# A nanobody against a putative quinol monooxygenase

Target, a putative quinol monooxygenase from Actinomycetes: MILITKFHARSNEAAAELRRRLLTTAASVPAETGNLGYEVCELEGRPEILYVVESWQTAVDAAGHVRRMEESGAIAGVLPLLAEPLSTTTLDTIPGERSS

Starting nanobody, numbered sequentially along the chain: QVQLVESGGGLVQAGGSLRLSCAASGSISNILSMGWYRQAPGKERELVAAILKNGRIYYADSVKGRFTISRDNAKNTVYLQMNSLKPEDTAVYYCNFFRLPYRGGVPPFQSYWGKGTPVTVSS

Here is the predicted structure of the unmutated complex.
């Protein structure tokens, strides 16, 4: 399961703060059950727009992460930094044939 | 199906006041923020004011001291009191409710938007 979340910062200062917070999270997320990846990206040409690309083994594992972020107040805490509300795209991986 | 119904926009002279209201037509759980955005012609939509789940309030610098956001959680309603209006405040104002569909659930996060209420401030 893949989650792609857009973080559109309201200013360059907000973008710098978002970057710091997201990189702190990225350092701890690999230890969470079922995490397969957590990458913080900037939109090419628009560094005030950040994307976080997450990969999780199961939907339950991804939900666990989102629950911890909500309960810690991390989601609410970034909302004042944003020019628009968070949006997330949820993708299912199509099973590949590469088990060799 | 939840719909947001906005009211209170219109034409007003500079220095005047308007009060915007936005009510949800159904039950909404786990709201993380309620807020107002505006979009002037040829500009991107910008956040005007927001009130967070924990009661913390944010205002854009351009409206601070002139606009007041408030809410009535029992009625799922958010208000924007706009005082000392300036021609620069002319825009379509949209309300937004931002939520997580169920506590600890997997996204996508949900945004509910009103259709917008035009505000015109003449000089």

All structures and binding effects described here were predicted by computation, and none was measured.

## The CDR2 and CDR3 loops

Trial 1 made K53Y+F109L in the starting design, which served as the first reference. Lys53 in CDR2 had grazed target Glu70, while Phe109 in CDR3 had packed against target Ile75 and Leu86. Predicted binding deteriorated sharply, and no reliable pose emerged. Leucine may have filled the ring's hydrophobic site poorly, but the bulky Tyr53 could also have been responsible.

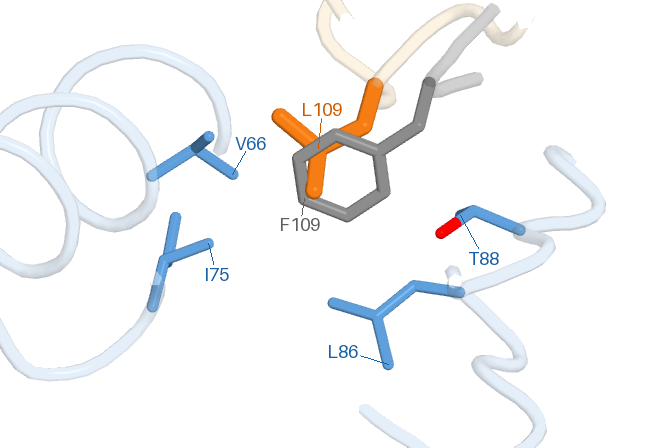
F109L beside target Val66, Ile75, Leu86 and Thr88, with the old side chain gray, the new one orange and target residues blue. In every panel, a dashed line is a polar contact in that particular model; the text counts only contacts that most of the models share.

Trial 2 made R56T+Y58F in CDR2, where Arg56 had brushed target Pro80 and Tyr58 had rested on target Arg10. The pair seemed to help predicted binding and became the reference. Thr56 made no lasting contact, whereas Phe58 kept Arg10 and added Pro80, although binder Pro107 lost its contacts elsewhere. A less polar ring may have suited the proline surface, but neither replacement was tested alone.

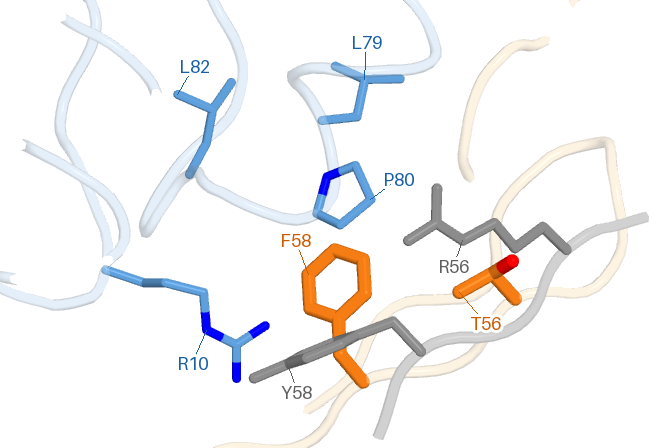
Y58F and R56T near target Arg10, Leu79, Pro80 and Leu82.

Trial 3 made L32S+F58W. Leu32 in CDR1 had lain against target Leu79, and Phe58 against target Arg10 and Pro80. With these introduced, the model gave much looser binding and could not place the nanobody with confidence. Serine may have removed useful hydrophobic cover, or tryptophan may have been too large.

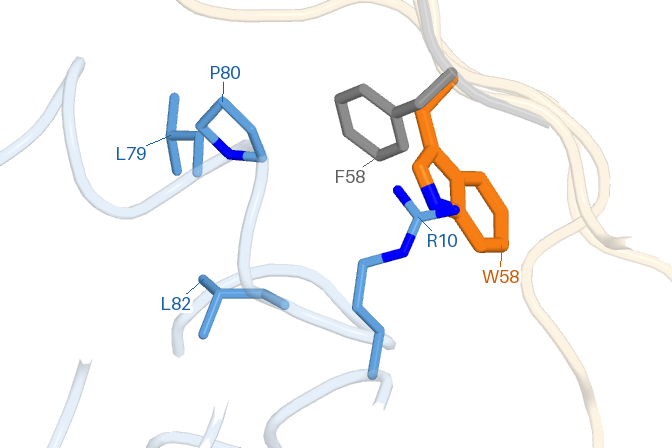
F58W laid onto the earlier design's pose, with target Arg10, Leu79, Pro80 and Leu82.

Trial 4 made G104Y at a CDR3 glycine that had only skimmed target Ala63. Binding was expected to be comparable, so the reference stayed. Tyr104 reached target Val60, showing that an added contact need not bring a predicted gain.

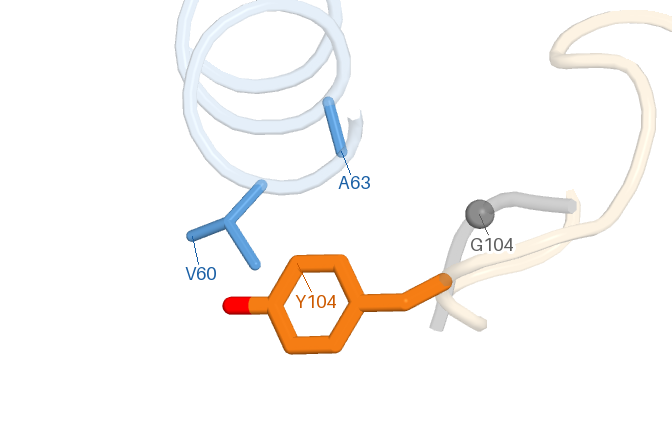
G104Y near target Val60 and Ala63, with the old binder laid onto the new pose.

## CDR2 beside target Leu79 and Pro80

Trial 5 made I57P, replacing a residue with no stable target contact. Modelled binding improved, and this design became the reference. Pro57 made no stable contact either, and binder Val106 lost its packing on target Thr90, so the contacts did not explain the gain. Proline restricts the backbone and may have steadied the neighboring Phe58, which now lay on target Leu79 and Pro80.

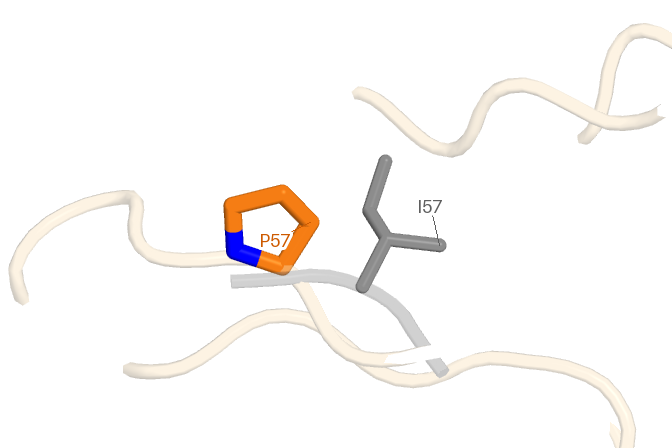
I57P, with no target residue close enough to be drawn.

Trial 6 made F58S, removing the ring that covered target Leu79 and Pro80. This appeared to hurt computed binding and was dropped. Ser58 retained only a faint touch on Pro80. As a single replacement, it gave direct evidence that the ring mattered, probably because a small polar side chain could not cover that nonpolar patch.

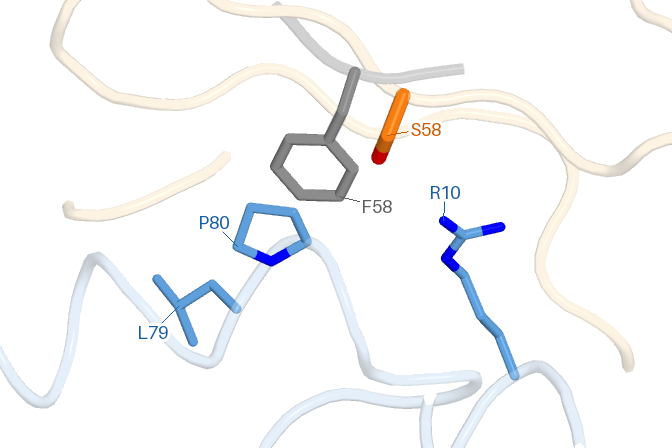
F58S near target Arg10, Leu79 and Pro80.

Trial 7 made F58Y+Y102L. Phe58 had packed on target Leu79 and Pro80, while Tyr102 in CDR3 had no consistent partner. The prediction was for steady binding, and the reference was retained. Tyr58 preserved the packing and added a hydrogen bond to the Leu79 backbone, while Leu102 stayed off the target. The ring apparently mattered more than its hydroxyl, which also cautioned against crediting Y58F alone in trial 2.

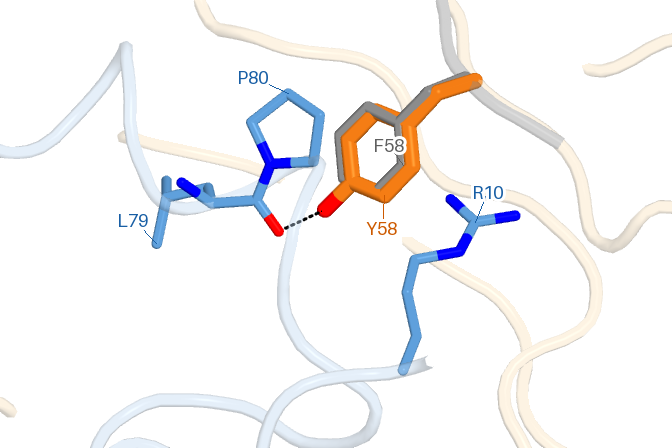
F58Y near target Arg10, Leu79 and Pro80.

## CDR3 and the surrounding contacts

Trial 8 made P101A+Y102L at adjacent CDR3 positions, neither of which had held a target contact. Binding was predicted to be better, and the pair entered the reference. Leu102 now packed on Val66 and Arg67 in a target helix. Binder Pro108 and Phe109 gained target Leu3 and Thr5, respectively, while binder Asn30 lost its hydrogen bond to target Glu70.

Leu102 had made no such contact in trial 7, when Pro101 was still present. Removing the proline may therefore have let the loop settle against the helix, although Ala101 itself stayed clear of the target and was never tested alone.

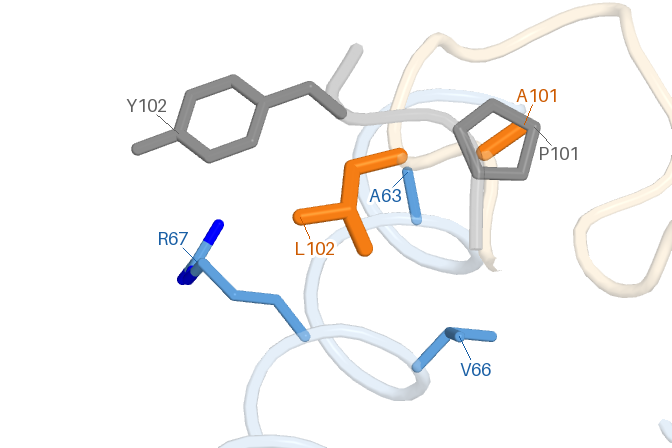
Y102L and P101A near target Ala63, Val66 and Arg67.

Trial 9 made Y59D+F98S. Tyr59 had lightly touched target Arg10, and Phe98 had covered target Leu79, Pro85 and Leu86. Predicted binding held steady, leaving the reference in place. Ser98 kept only slight contact with Pro85, but the Asp59 backbone hydrogen-bonded to Arg10. Binder Leu32 and Leu100 also reached target Ile75, and binder Leu47 formed a backbone hydrogen bond with target Ala83. These gains may have offset the missing ring.

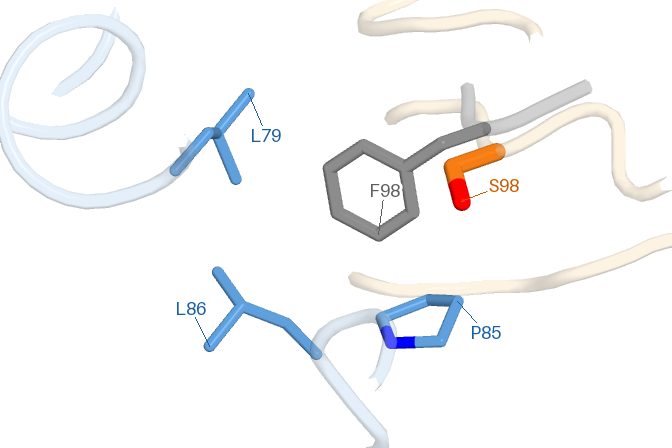
F98S near target Leu79, Pro85 and Leu86.

Trial 10 made Y59N alone, again replacing the tyrosine that grazed target Arg10. It seemed not to matter for modelled binding and was not kept. Asn59 formed the same kind of backbone hydrogen bond to Arg10 as Asp59 had. That bond evidently needed no negative side chain and offered little net benefit.

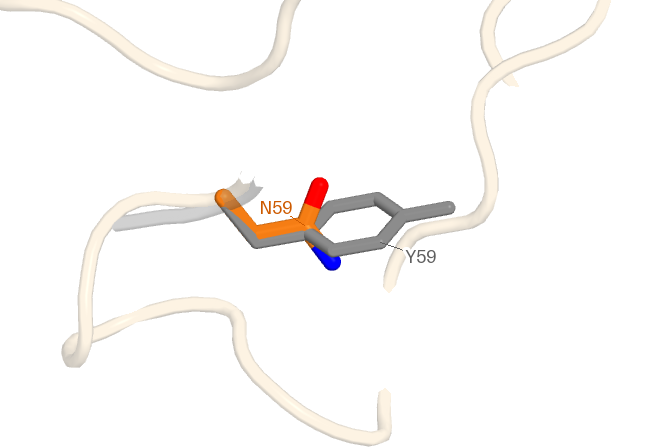
Y59N, with no target residue near enough to be shown.

Trial 11 made S33M+K53N. Ser33 in CDR1 had been at the fringe of target Leu79, and Lys53 at the fringe of target Glu70. The model returned similar binding, so neither was carried forward. Met33 packed on Leu79 and binder Leu100 gained target Ile75, but Asn53 lost touch with the target and framework Tyr37 lost target Glu84. Small gains and losses may have cancelled.

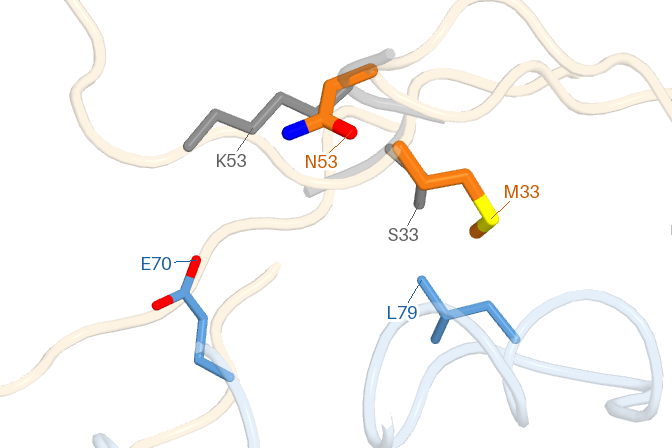
S33M and K53N near target Glu70 and Leu79.

## The rings at binder positions 58 and 109

Trial 12 made F58I+F109I. Phe58 had covered target Leu79 and Pro80, and Phe109 had sat against target Thr5, Ile75 and Leu86. Binding was expected to be far poorer, and the pair was discarded. Ile58 held only Pro80, Ile109 merely brushed target Leu86 and Thr88, and binder Leu102 came off its helix. Hydrophobicity alone seemed insufficient, as branched side chains did not reproduce the reach of the flat rings. The loss could not be divided between the two positions.

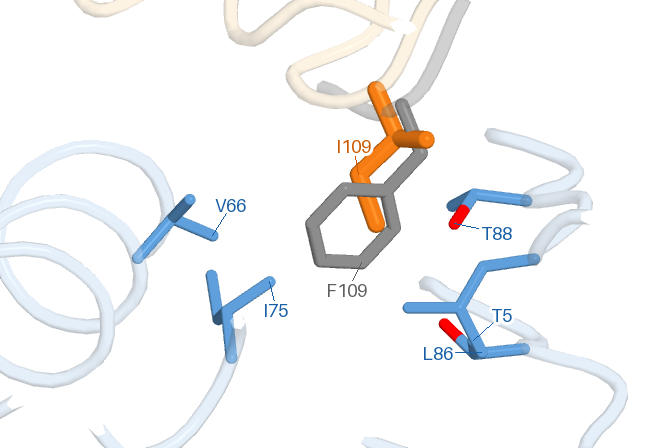
F109I among target Thr5, Val66, Ile75, Leu86 and Thr88.

Trial 13 made F58A+V106S, replacing the ring on target Leu79 and Pro80 and a valine in marginal contact with target Thr90. Computed binding deteriorated against the reference, which stayed. Ala58 kept Pro80 but lost Leu79, while Ser106 remained as peripheral as the valine. Given the result with F58S, the missing ring was the likelier cause.

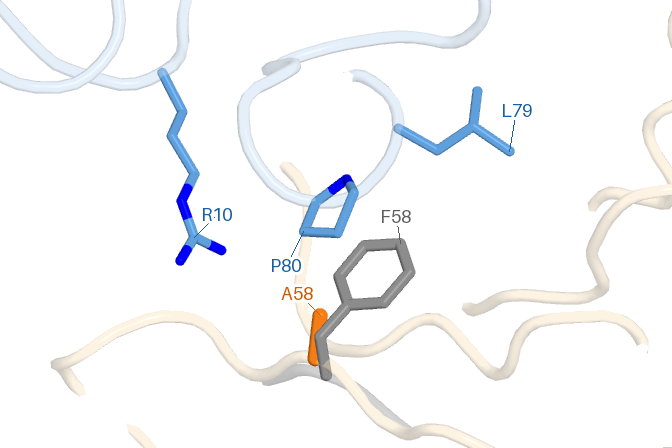
F58A near target Arg10, Leu79 and Pro80.

Trial 14 made F109Y at the ring lying against target Thr5, Ile75 and Leu86. This appeared to make little difference to predicted binding and was not adopted. Tyr109 preserved those contacts. Binder Leu32 and Leu100 gained target Ile75, and the Leu102 backbone hydrogen-bonded to target Arg67, without a clear benefit. Together with the leucine and isoleucine variants, this suggested a preference for an aromatic ring, with room for a hydroxyl.

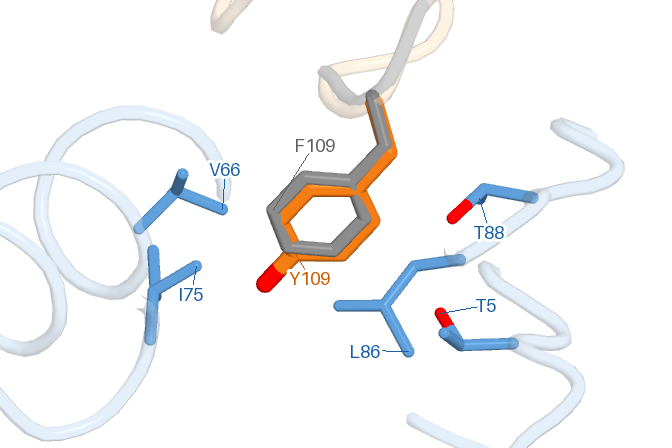
F109Y among target Thr5, Val66, Ile75, Leu86 and Thr88.

Trial 15 made L52S+F58Y. Both original side chains had packed on target Leu79, with Phe58 also covering Pro80. The prediction was looser binding, so the reference stood. Ser52 made no lasting contact, and Tyr58 left Leu79 to pack on target Arg10 and Pro80, hydrogen-bonding to the arginine. Since tyrosine had been tolerated in trial 7, losing the hydrophobic Leu52 was the more probable explanation.

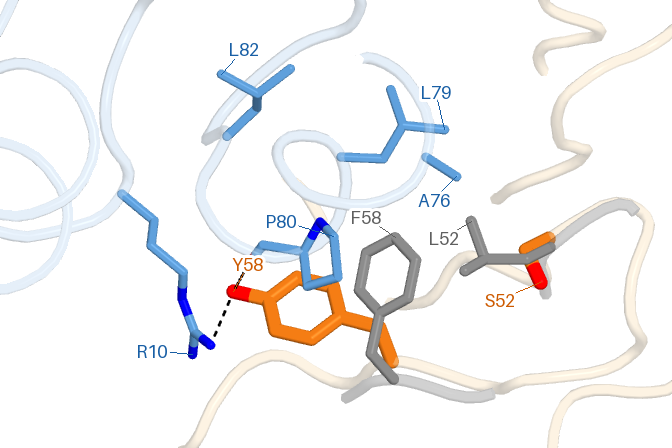
F58Y and L52S near target Arg10, Ala76, Leu79, Pro80 and Leu82.

## CDR3 around target Val66 and Glu70

Trial 16 made P108I, where the proline had nestled against target Leu3, Val66 and Thr88. Modelled binding was comparable, and the reference was unchanged. Ile108 kept only Thr88, and binder Leu102 lost its helix contacts. Meanwhile, binder Leu32, Val106 and Pro107 picked up target Glu70, Met1 and Ala62, respectively. The interface seemed able to trade one set of contacts for another.

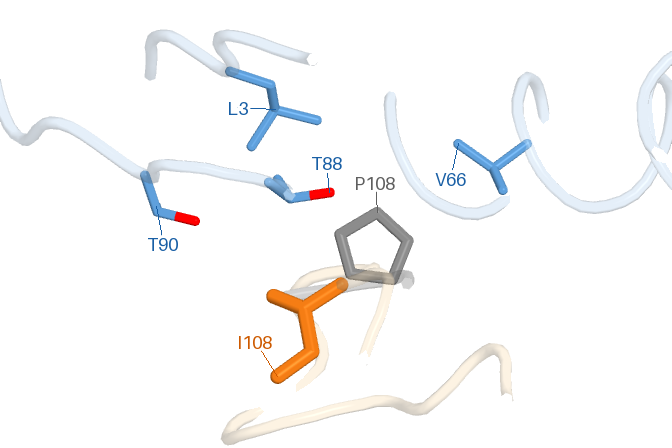
P108I near target Leu3, Val66, Thr88 and Thr90.

Trial 17 made L100N+L102G. Both leucines had packed on target Val66, with Leu100 also touching Glu70 and Leu102 touching Arg67. Predicted binding weakened, and the pair was set aside. Asn100 hydrogen-bonded to Glu70, but Gly102 made no stable contact, and binder Arg103 came close to the like-charged target Arg67. The new bond probably could not repay the lost nonpolar packing and possible repulsion.

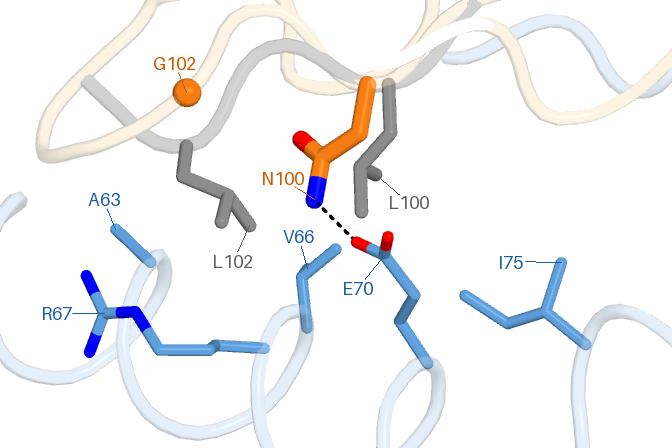
L100N and L102G near target Ala63, Val66, Arg67, Glu70 and Ile75.

Trial 18 made Y59D+L100H. Tyr59 had skimmed target Arg10, and Leu100 had lain on target Val66 and Glu70. The combination seemed to hurt computed binding and was not kept. Asp59 again bonded to Arg10 through its backbone, His100 retained Glu70 but lost Val66, and binder Pro108 lost target Leu3. Because changes at position 59 had been tolerated earlier, histidine was the likelier cause. Like asparagine, it put polar atoms where leucine had covered a valine.

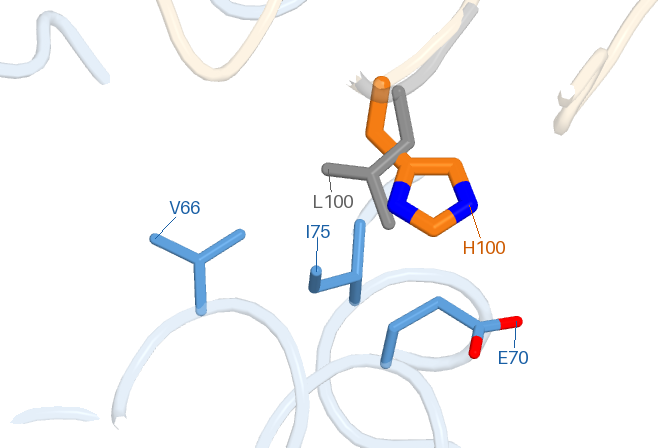
L100H near target Val66, Glu70 and Ile75.

## The whole interface

The best design was the reference established in trial 8, carrying R56T+I57P+Y58F+P101A+Y102L. It was predicted to bind far better than the starting nanobody, with a confidently modelled interface.

Its sequence was: QVQLVESGGGLVQAGGSLRLSCAASGSISNILSMGWYRQAPGKERELVAAILKNGTPFYADSVKGRFTISRDNAKNTVYLQMNSLKPEDTAVYYCNFFRLALRGGVPPFQSYWGKGTPVTVSS

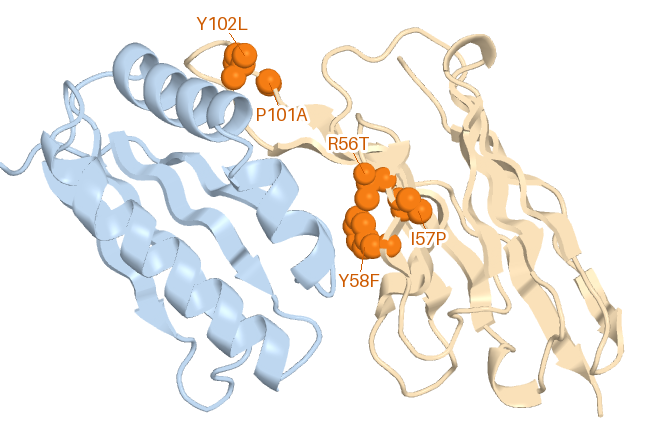
The whole final complex, with the target pale blue, the binder pale orange and side chains that differ from the start as orange spheres.

The predictions favored broad, mostly nonpolar coverage of this target. Target Leu79 and Pro80 were best served by leucine at binder position 52 and phenylalanine or tyrosine at 58. The site formed by target Thr5, Ile75 and Leu86 favored either of those rings at 109, and the helix bearing Val66, Arg67 and Glu70 favored leucines at 100 and 102. Proline at 57 and alanine at 101, the latter together with Leu102, probably helped through loop shape.

Binder Phe98 and Pro108 added packing, though each could be replaced when other contacts formed. In the framework, Tyr37 and Trp113 lay on target Pro85, and Glu44 formed a salt bridge with target Arg46, but these were never varied.

The predictions argued against small side chains at 52 or 58, aliphatic substitutes for the rings at 58 and 109, and polar residues at 100, although most of that evidence came from paired replacements. Extra hydrogen bonds brought no clear predicted gain and did not make up for leaving target Leu79 or Val66 less well covered.